The surface that this minibinder covers on bacterial GDP-mannose pyrophosphatase is built from helices near the end of the target chain and the loops beside them. It mixes nonpolar side chains with exposed backbone and a few charges. The binder has 66 residues and meets it with two helices and an N-terminal loop.

Target sequence: MKSDAFGVRASRSVYRGRILDVHEDTVRLPNGSEDVLEIVRHRGAAAVLPLYGPEDCQAGTGPDVVLLRQYRYAAGGTLWEAPAGKLDEGEAPESCAARELEEEAGIKASRLIPVTTLLTTPGFSDERVHLFLATGLQEGRQALEEHEVIECHRMPLAKAVALVLSGDIVDGKTVSLVLMAAIAPAVWGG

Starting binder sequence: MRRYRPLTPRQRELLIDIYVAQMAYLKAEGVSRDYFEWYYNGYVSALEDFGYDEEELERFRRRVFR

Predicted starting complex, target first:
């Protein structure tokens, strides 16, 4: 009967802003010690990499992906990112992936393929990002919020892989999706 | 004009190794010849964009089709 020995003993809200929800949790650790740990609570997100197959690409070009150039103040500039966003209340991750894909990139997908769930920064946040690949792409309607600074770019998957290696793509969810699409084409391709 | 970070010599070799491994994976999966070549040509295009020369591209081709 060890479940009572570990886990949260107390939790104190330290800061709740528009984006951040910070707590201090008093935790009994598996080694029996107790510590106060800072944690950023997060409701979760979905990210989706849209992929164009042979029917959508000119002969001899290989598969293409769509990535965003998105301004991120905390990163010091603009990053390459897969379309992504936070879950709405009660929203399933697949529904979130589809919604964010259309809102940010103006793309609808007939097939969303779950890949995995990524813990982004488990050292201090419980943020989970549900990762998807999307195929069967069709034109949809982009609906950016007023303050979103996003450009959509279609590029060869091969190029995206090279940009991961060069350090031009550094966003964790995007690195994960690009590499998964590249190493396991049977997952999404045909 | 936007500029990508150049690849170091080690990274240039690693990129080739990555593409060769991915082509080997596709061969093992038994994809059609047209699908295999479609992928291959995409990798060649990416290598050209990163400034690989004809000798490097020929070495890539030989590793993929050996």
């Amino acid at each position: 009967m060890k479940s009572d020995a570990f886990g949260v003993r107390a939790s104190r809200s330290v800061y709740r802003g528009r984006i951040l929800d910070v707590h201090e949790d008093t935790v009994r650790l598996p080694n029996g010690s107790e510590d106060v740990l800072e944690i950023v609570r997060h409701r979760g997100a979905a990210a989706v990499l849209p992929l164009y197959g042979p029917e959508d690409c000119q002969a001899g070009t290989g598969p293409d992906v769509v990535l965003l150039r998105q301004y991120r103040y905390a990163a010091g500039g603009t990053l390459w990112e897969a379309p992504a966003g936070k879950l709405d209340e009660g929203e399933a991750p697949e529904s979130c992936a589809a919604r964010e894909l259309e809102e940010e990139a103006g793309i609808k997908a007939s097939r969303l393929i779950p890949v995995t769930t990524l813990l982004t920064t488990p050292g201090f946040s419980d943020e989970r990002v549900h990762l998807f690949l999307a195929t069967g792409l069709q034109e949809g309607r982009q609906a950016l919020e007023e303050h979103e600074v996003i450009e959509c770019h279609r590029m060869p998957l091969a190029k995206a892989v090279a940009l991961v290696l060069s350090g031009d793509i550094v966003d964790g969810k995007t690195v994960s999706l690009v590499l998964m699409a590249a190493i396991a084409p049977a997952v999404w391709g045909g | 004009m936007r500029r990508y970070r150049p690849l170091t010599p080690r990274q240039r070799e690693l990129l080739i190794d990555i593409y060769v491994a991915q082509m080997a994976y596709l061969k093992a999966e038994g994809v059609s010849r047209d699908y295999f070549e479609w992928y291959y040509n995409g990798y060649v295009s990416a290598l050209e964009d990163f400034g690989y020369d004809e000798e490097e591209l020929e070495r890539f081709r030989r590793r993929v089709f050996r």

All structures and outcomes here come from computation, not from experiment. Each round applies mutations to the best binder so far, called the parent sequence, and compares the variant with it.

## Round 1: L7F

One would expect the L7F variant to bind the target about as tightly as the parent sequence. L7, in the binder's N-terminal loop, rests against target L165 and S166. Phenylalanine keeps these contacts and also reaches target A162, but the extra reach brings no evident benefit, and leucine stays.

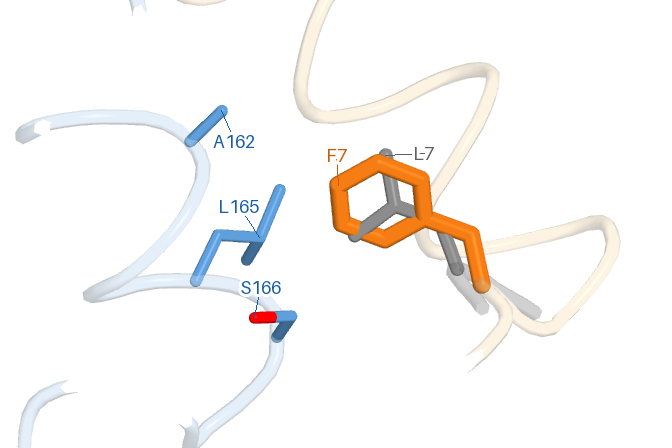
L7F is shown with the old side chain in gray, the new one in orange, and target A162, L165 and S166 in blue. These views use one predicted model apiece and draw its polar contacts as dashes; some don't hold up in repeat predictions, and the text doesn't count them.

## Round 2: Y4Q+L15F

Y4Q+L15F, when placed in the parent sequence, is predicted to shift binding very unfavorably. In the binder's loop, Y4 hydrogen-bonds to target K159 and lies against L163 and D168, while L15 in helix 1 covers target A162 and L165. The variant cannot be placed reliably on the target, so its contacts are unknown. A rigid ring may fit poorly at position 15, but the two effects cannot be separated. Neither mutation is kept.

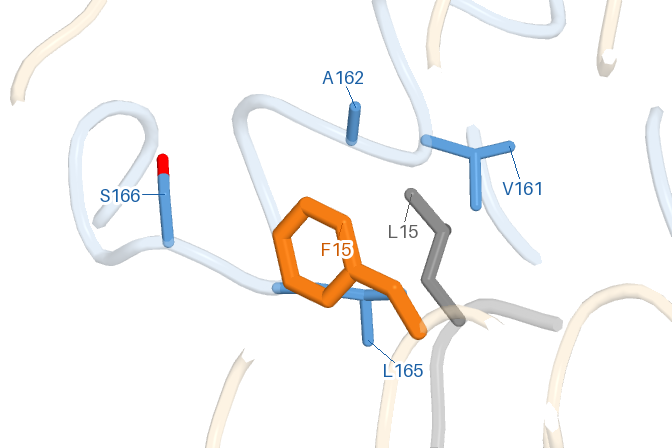
L15F is shown with target V161, A162, L165 and S166.

## Round 3: Y4K

According to the model, Y4K probably impairs binding. Lysine retains only the contact with target L163, giving up those with K159 and D168. It also brings a positive charge toward target K159, so repulsion is a plausible cause. The parent sequence is unchanged.

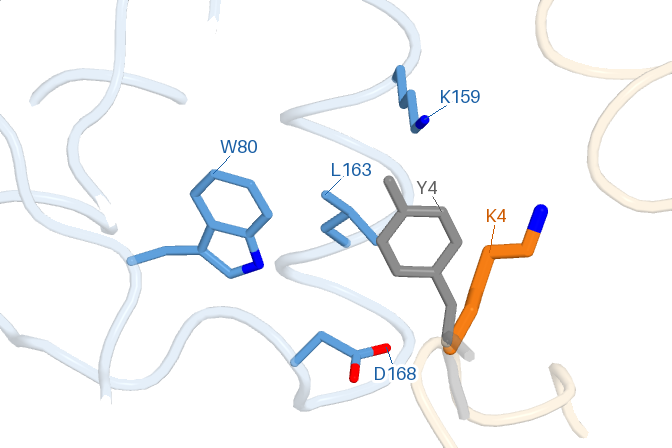
Y4K is shown with target W80, K159, L163 and D168.

## Round 4: R5Y+W38N+Y39V

One would expect the R5Y+W38N+Y39V variant to bind far more weakly than the parent sequence. Binder R5 hydrogen-bonds to the backbone of target G167 and, through its own backbone, to D168. In helix 2, W38 spreads over target G53, P54, C57, G60, G62 and P63, and its neighbor Y39 meets target P63 and P185.

No dependable arrangement emerges for the variant, which is discarded. Flat aromatic rings suit prolines and the exposed backbone of glycines, so the smaller replacements may leave that surface poorly covered, although losing the arginine could matter too.

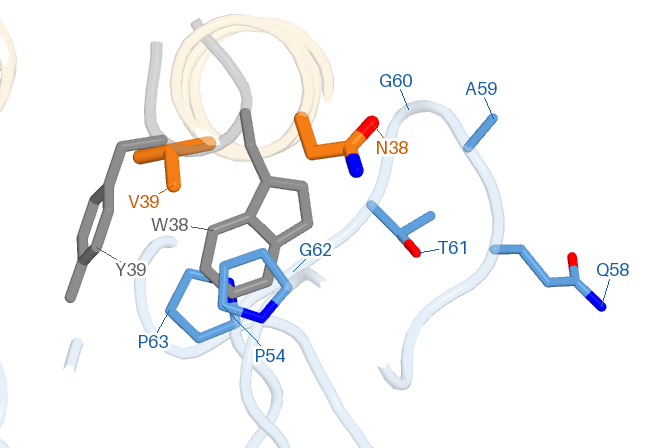
W38N+Y39V is shown with target P54, G60, G62, P63 and neighboring residues.

## Round 5: R2M+Y35W+G42A

Placing R2M+Y35W+G42A in the parent sequence gives a large unfavorable shift in predicted binding. Binder R2 has no steady partner, whereas methionine reaches target R69 and W80. Tryptophan at position 35 keeps the tyrosine's contact with target P54 and adds G189 and G190. Alanine at 42, like glycine, only grazes the target around G62 and A158. These contacts do not explain the loss, but they show that touching more of the target need not help. The mutations are dropped.

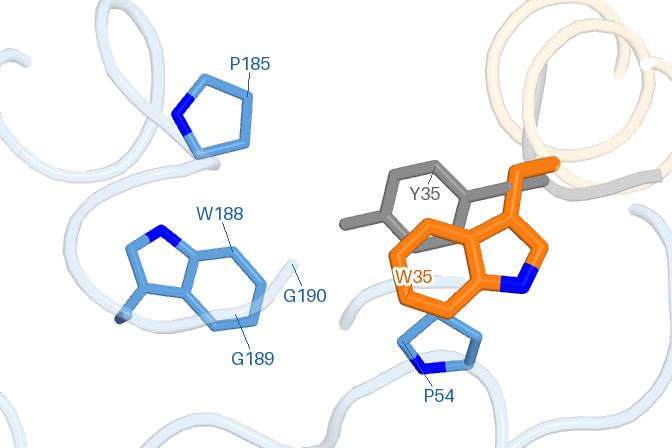
Y35W is shown with target P54, P185, W188, G189 and G190.

## Round 6: R33E+F36L+F50M

R33E+F36L+F50M probably improves binding, as modelled. All three sites lie in helix 2, where positions 33 and 36 have no steady target contact before or after. Methionine at 50 meets target A162 as phenylalanine does, and binder A46 and D49 now touch target K159. The flexible methionine may let the helix settle closer, though the other mutations could act through the binder's fold. All three enter the parent sequence.

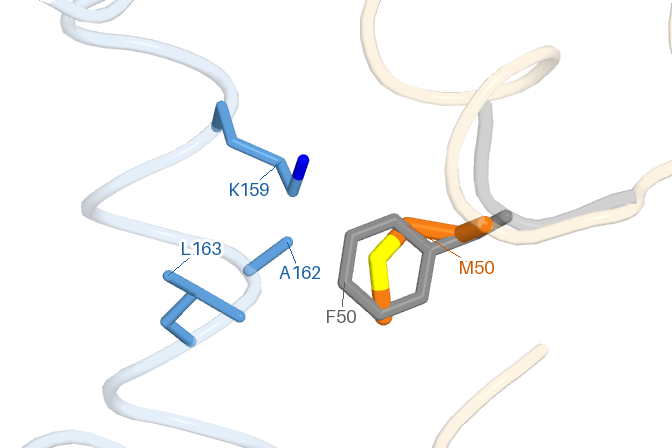
F50M is shown with target K159, A162 and L163.

## Round 7: Y35K

One would expect the Y35K variant to bind more tightly than the parent sequence. In the current parent, Y35 touches target P54 and G190 and hydrogen-bonds to the G190 backbone. Lysine keeps only the hydrogen bond, so the ring's packing appears dispensable. A flexible side chain with a positive tip may be a better partner for the exposed oxygen atoms at the end of the modelled target chain. Y35K is carried forward.

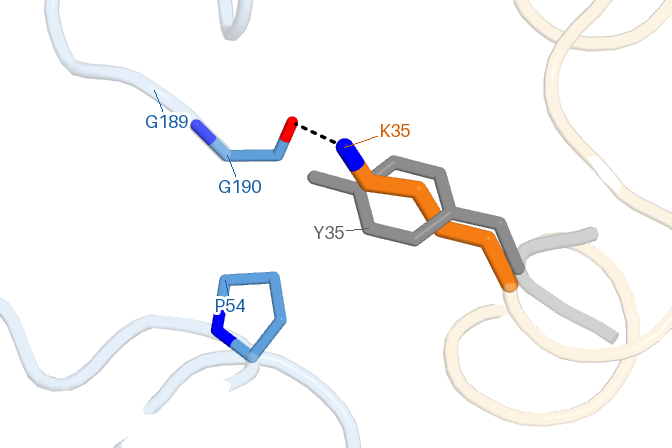
Y35K is shown with target P54, G189 and G190.

## Round 8: K35E+A46G

K35E+A46G, when placed in the parent sequence, shifts computed binding sharply for the worse. Glutamate cannot donate lysine's hydrogen bond to target G190 and finds no steady partner. Glycine at 46 lacks the methyl group that sits against target A158 and K159, and it generally destabilizes helices. Elsewhere, binder W38 loses target G60, while binder Q22 gains a hydrogen bond to the target's A182 backbone and binder Y39 gains contact with target P185. Either mutation could account for the decline, and neither is kept.

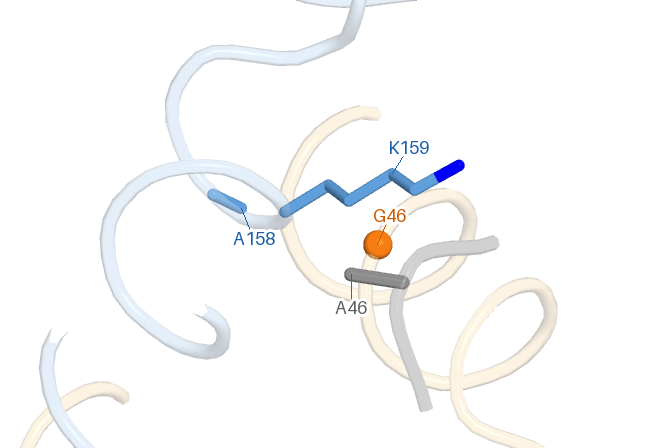
A46G is shown with target A158 and K159.

## Round 9: L14F+G42K

In the model, L14F+G42K probably impairs binding severely. L14 in helix 1 leans on target L165, and G42 in helix 2 skims target G60, T61, G62 and A158. The variant has no well-defined position on the target. A long lysine may not fit where glycine faces the target loop, but the larger ring at 14 could also interfere. The parent sequence stands.

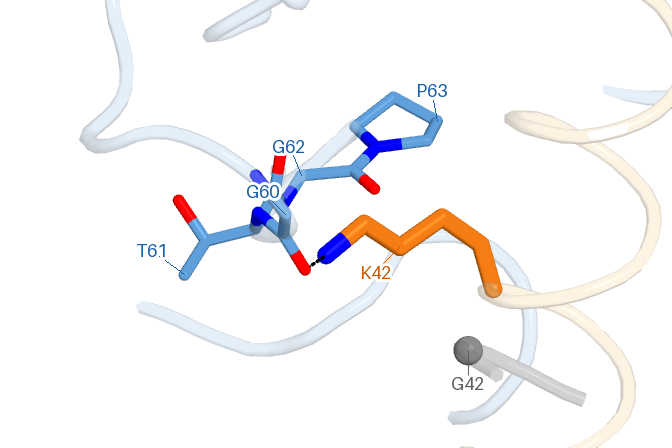
G42K is shown with target G60, T61, G62 and P63.

## Round 10: A46D

One would expect the A46D variant to bind much more weakly than the parent sequence. Binder A46 nestles against target A158 and K159. Aspartate might seem a natural partner for that lysine, yet the variant yields no reliable complex. The likely difficulty is that a carboxylate must shed water to enter a close-fitting site suited to a methyl group. Alanine stays.

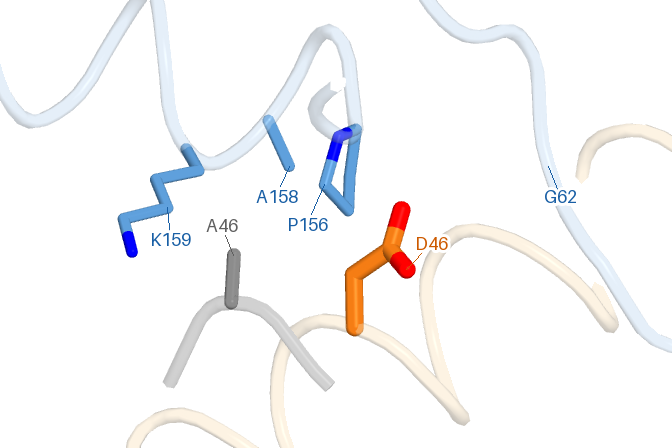
A46D is shown with target G62, P156, A158 and K159.

## Round 11: Y4A+Q11K

Y4A+Q11K, when placed in the parent sequence, is predicted to shift binding favorably. Binder Y4 lies against target K159, L163 and D168, whereas alanine merely brushes the last two. In helix 1, lysine at 11 preserves glutamine's packing against target L165 and the hydrogen bond to its backbone. The contacts do not explain the gain or assign it to either mutation, but the tyrosine is evidently not essential. Both mutations are carried forward.

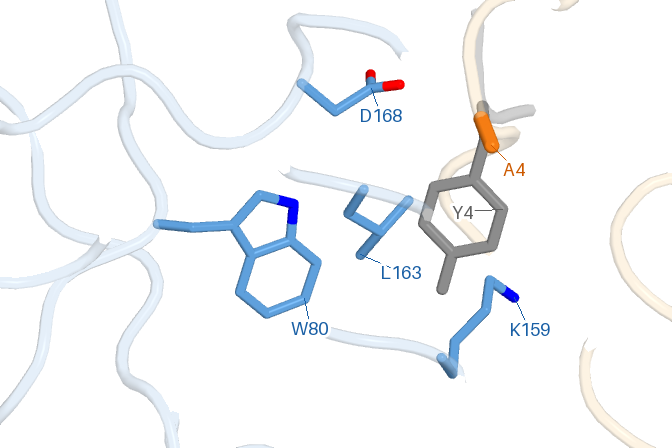
Y4A is shown with target W80, K159, L163 and D168.

## Round 12: G42S

G42S probably makes no real difference to predicted binding. Like glycine, serine makes only glancing contact with target T61, G62 and A158, and it also brushes P63. Binder W38 gains contacts with target A59 and T61 and a hydrogen bond to the Q58 backbone, without a net benefit. Serine appears small enough to be tolerated, but it is not adopted.

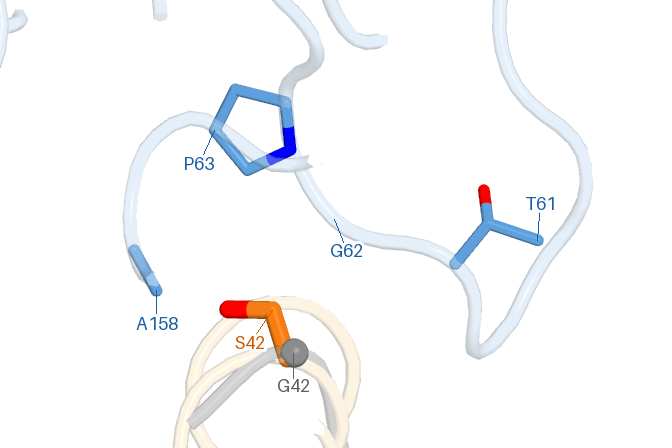
G42S is shown with target T61, G62, P63 and A158.

## Round 13: A4K+L14I

One would expect the A4K+L14I variant to bind more weakly than the parent sequence. Where alanine lightly touches target L163 and D168, lysine puts a like charge close to target K159. Isoleucine at 14 still meets target L165. Binder M50 loses its contact with target K159, while binder K35 gains packing against target G190. Repulsion would agree with round 3, although the change in branching at 14 may contribute. Both mutations are dropped.

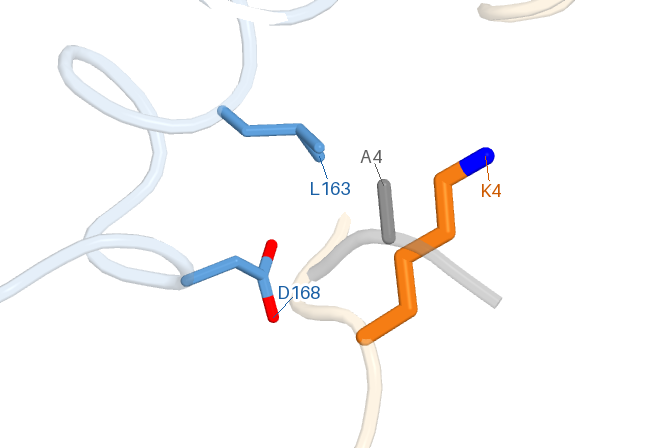
A4K is shown with target L163 and D168.

## Round 14: L7F

L7F, when placed in the present parent sequence, shifts predicted binding unfavorably. The ring now touches only leucine's partners, target L165 and S166, without reaching A162, and binder D49 loses its packing against target K159. A mutation that is neutral in round 1 can thus carry a cost in another background, perhaps by altering how the binder sits. Leucine is retained.

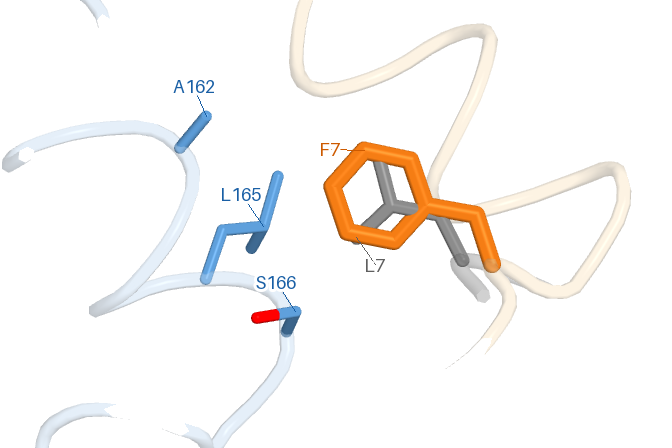
L7F is shown with target A162, L165 and S166.

## Round 15: R3K+V31A+G42S

R3K+V31A+G42S probably has little effect on modelled binding. In the binder's loops, position 3 grazes target D168 with either side chain, and position 31 has no steady partner before or after. Serine at 42 keeps glycine's light contacts and also skims target P156. Binder K35 gains packing against target G190 to no evident advantage, and the parent sequence is kept.

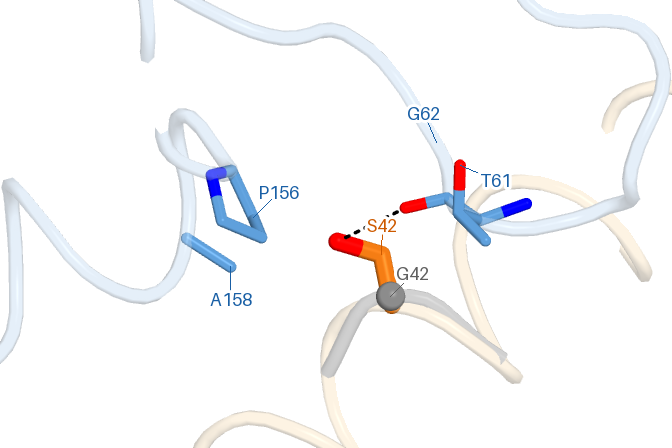
G42S is shown with target T61, G62, P156 and A158.

## Round 16: R3K

One would expect the R3K variant to bind about as tightly as the parent sequence. Both side chains are long and positive, and each only brushes target D168, so the interface presumably changes very little. Arginine remains.

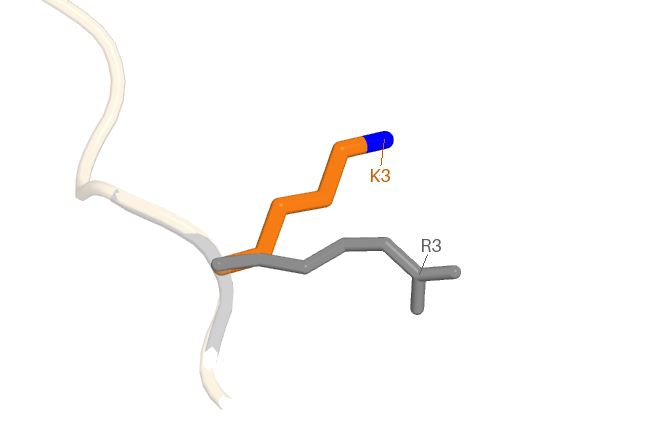
R3K is shown, with no target residue near enough to be drawn.

## Round 17: R3K+G42S+E48R

R3K+G42S+E48R, when placed in the parent sequence, leaves predicted binding roughly where it was. Positions 3 and 42 keep their marginal contacts. Position 48 in helix 2 has no steady target partner with either charge, which may explain why a reversal is tolerated. None of the mutations is adopted.

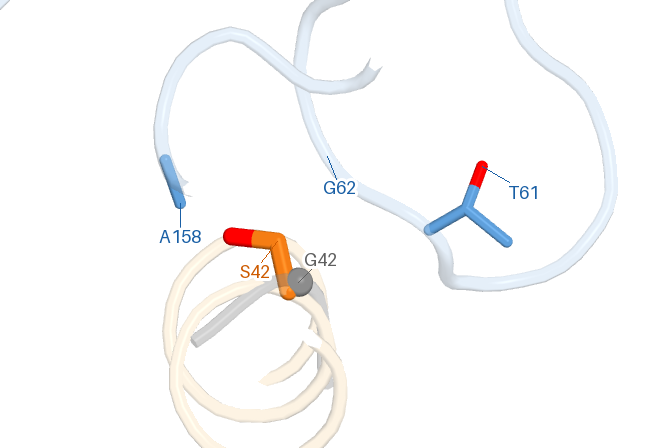
G42S is shown with target T61, G62 and A158.

## Round 18: Q22M+A46D

Q22M+A46D probably impairs binding greatly, according to the model. Q22 in helix 1 only skims target A182 and I183, while binder A46 fits against target A158 and K159. The variant cannot be positioned with confidence and is discarded. Since A46D alone causes a large decline in round 10, it is the likelier cause, and the effect of Q22M remains unknown.

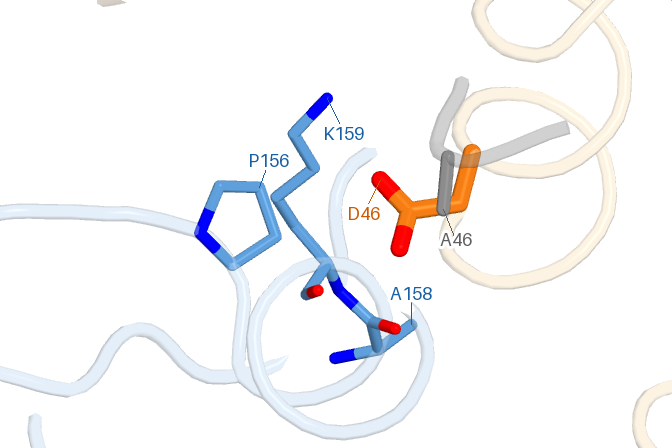
A46D is shown with target P156, A158 and K159.

## The resulting design

The best design is the parent sequence established in round 11: MRRARPLTPRKRELLIDIYVAQMAYLKAEGVSEDKLEWYYNGYVSALEDMGYDEEELERFRRRVFR

It carries Y4A+Q11K+R33E+Y35K+F36L+F50M and is predicted to bind far better than the starting binder, with a confidently modelled interface.

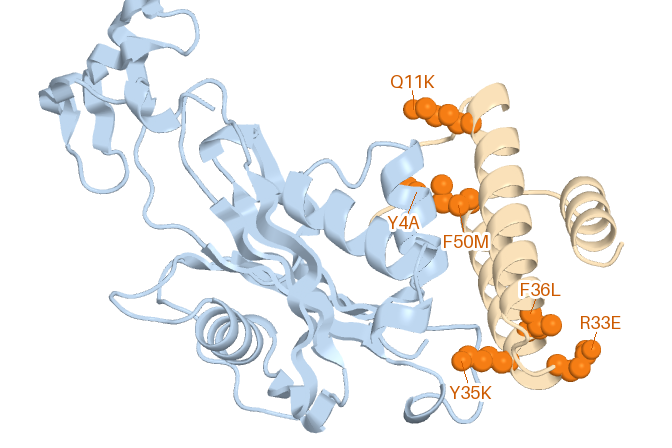
The final complex is shown with the target in pale blue, the binder in pale orange, and side chains that differ from the start as orange spheres.

The predictions favor a binder that covers the target's nonpolar helical patch and hydrogen-bonds to the backbone around it. Binder L7, L14, L15 and M50 supply nonaromatic, hydrophobic side chains around target A162 and L165. Binder R5, K11, Y19 and K35 supply hydrogen bonds to the backbone of target G167, L165, A158 and G190, respectively, and lysine at 35 is the only gain traced to a single mutation. Aromatic rings cover much of the rest: binder W38 lies on the glycine- and proline-rich loop, and binder Y25, Y39 and Y43 meet target P185, P63 and A158, respectively. Many of these roles are read from the structure and are not tested individually.

Beside target K159, the predictions favor a small nonpolar alanine at binder position 46, with the salt bridge coming from binder D49. They argue most directly against aspartate at 46, lysine at 4 and, in the final background, phenylalanine at 7. With less certainty, because the mutations occur in combination, they also disfavor phenylalanine at 14 or 15, glutamate or tryptophan at 35, a long side chain at 42, glycine at 46, and removal of the rings at 38 and 39.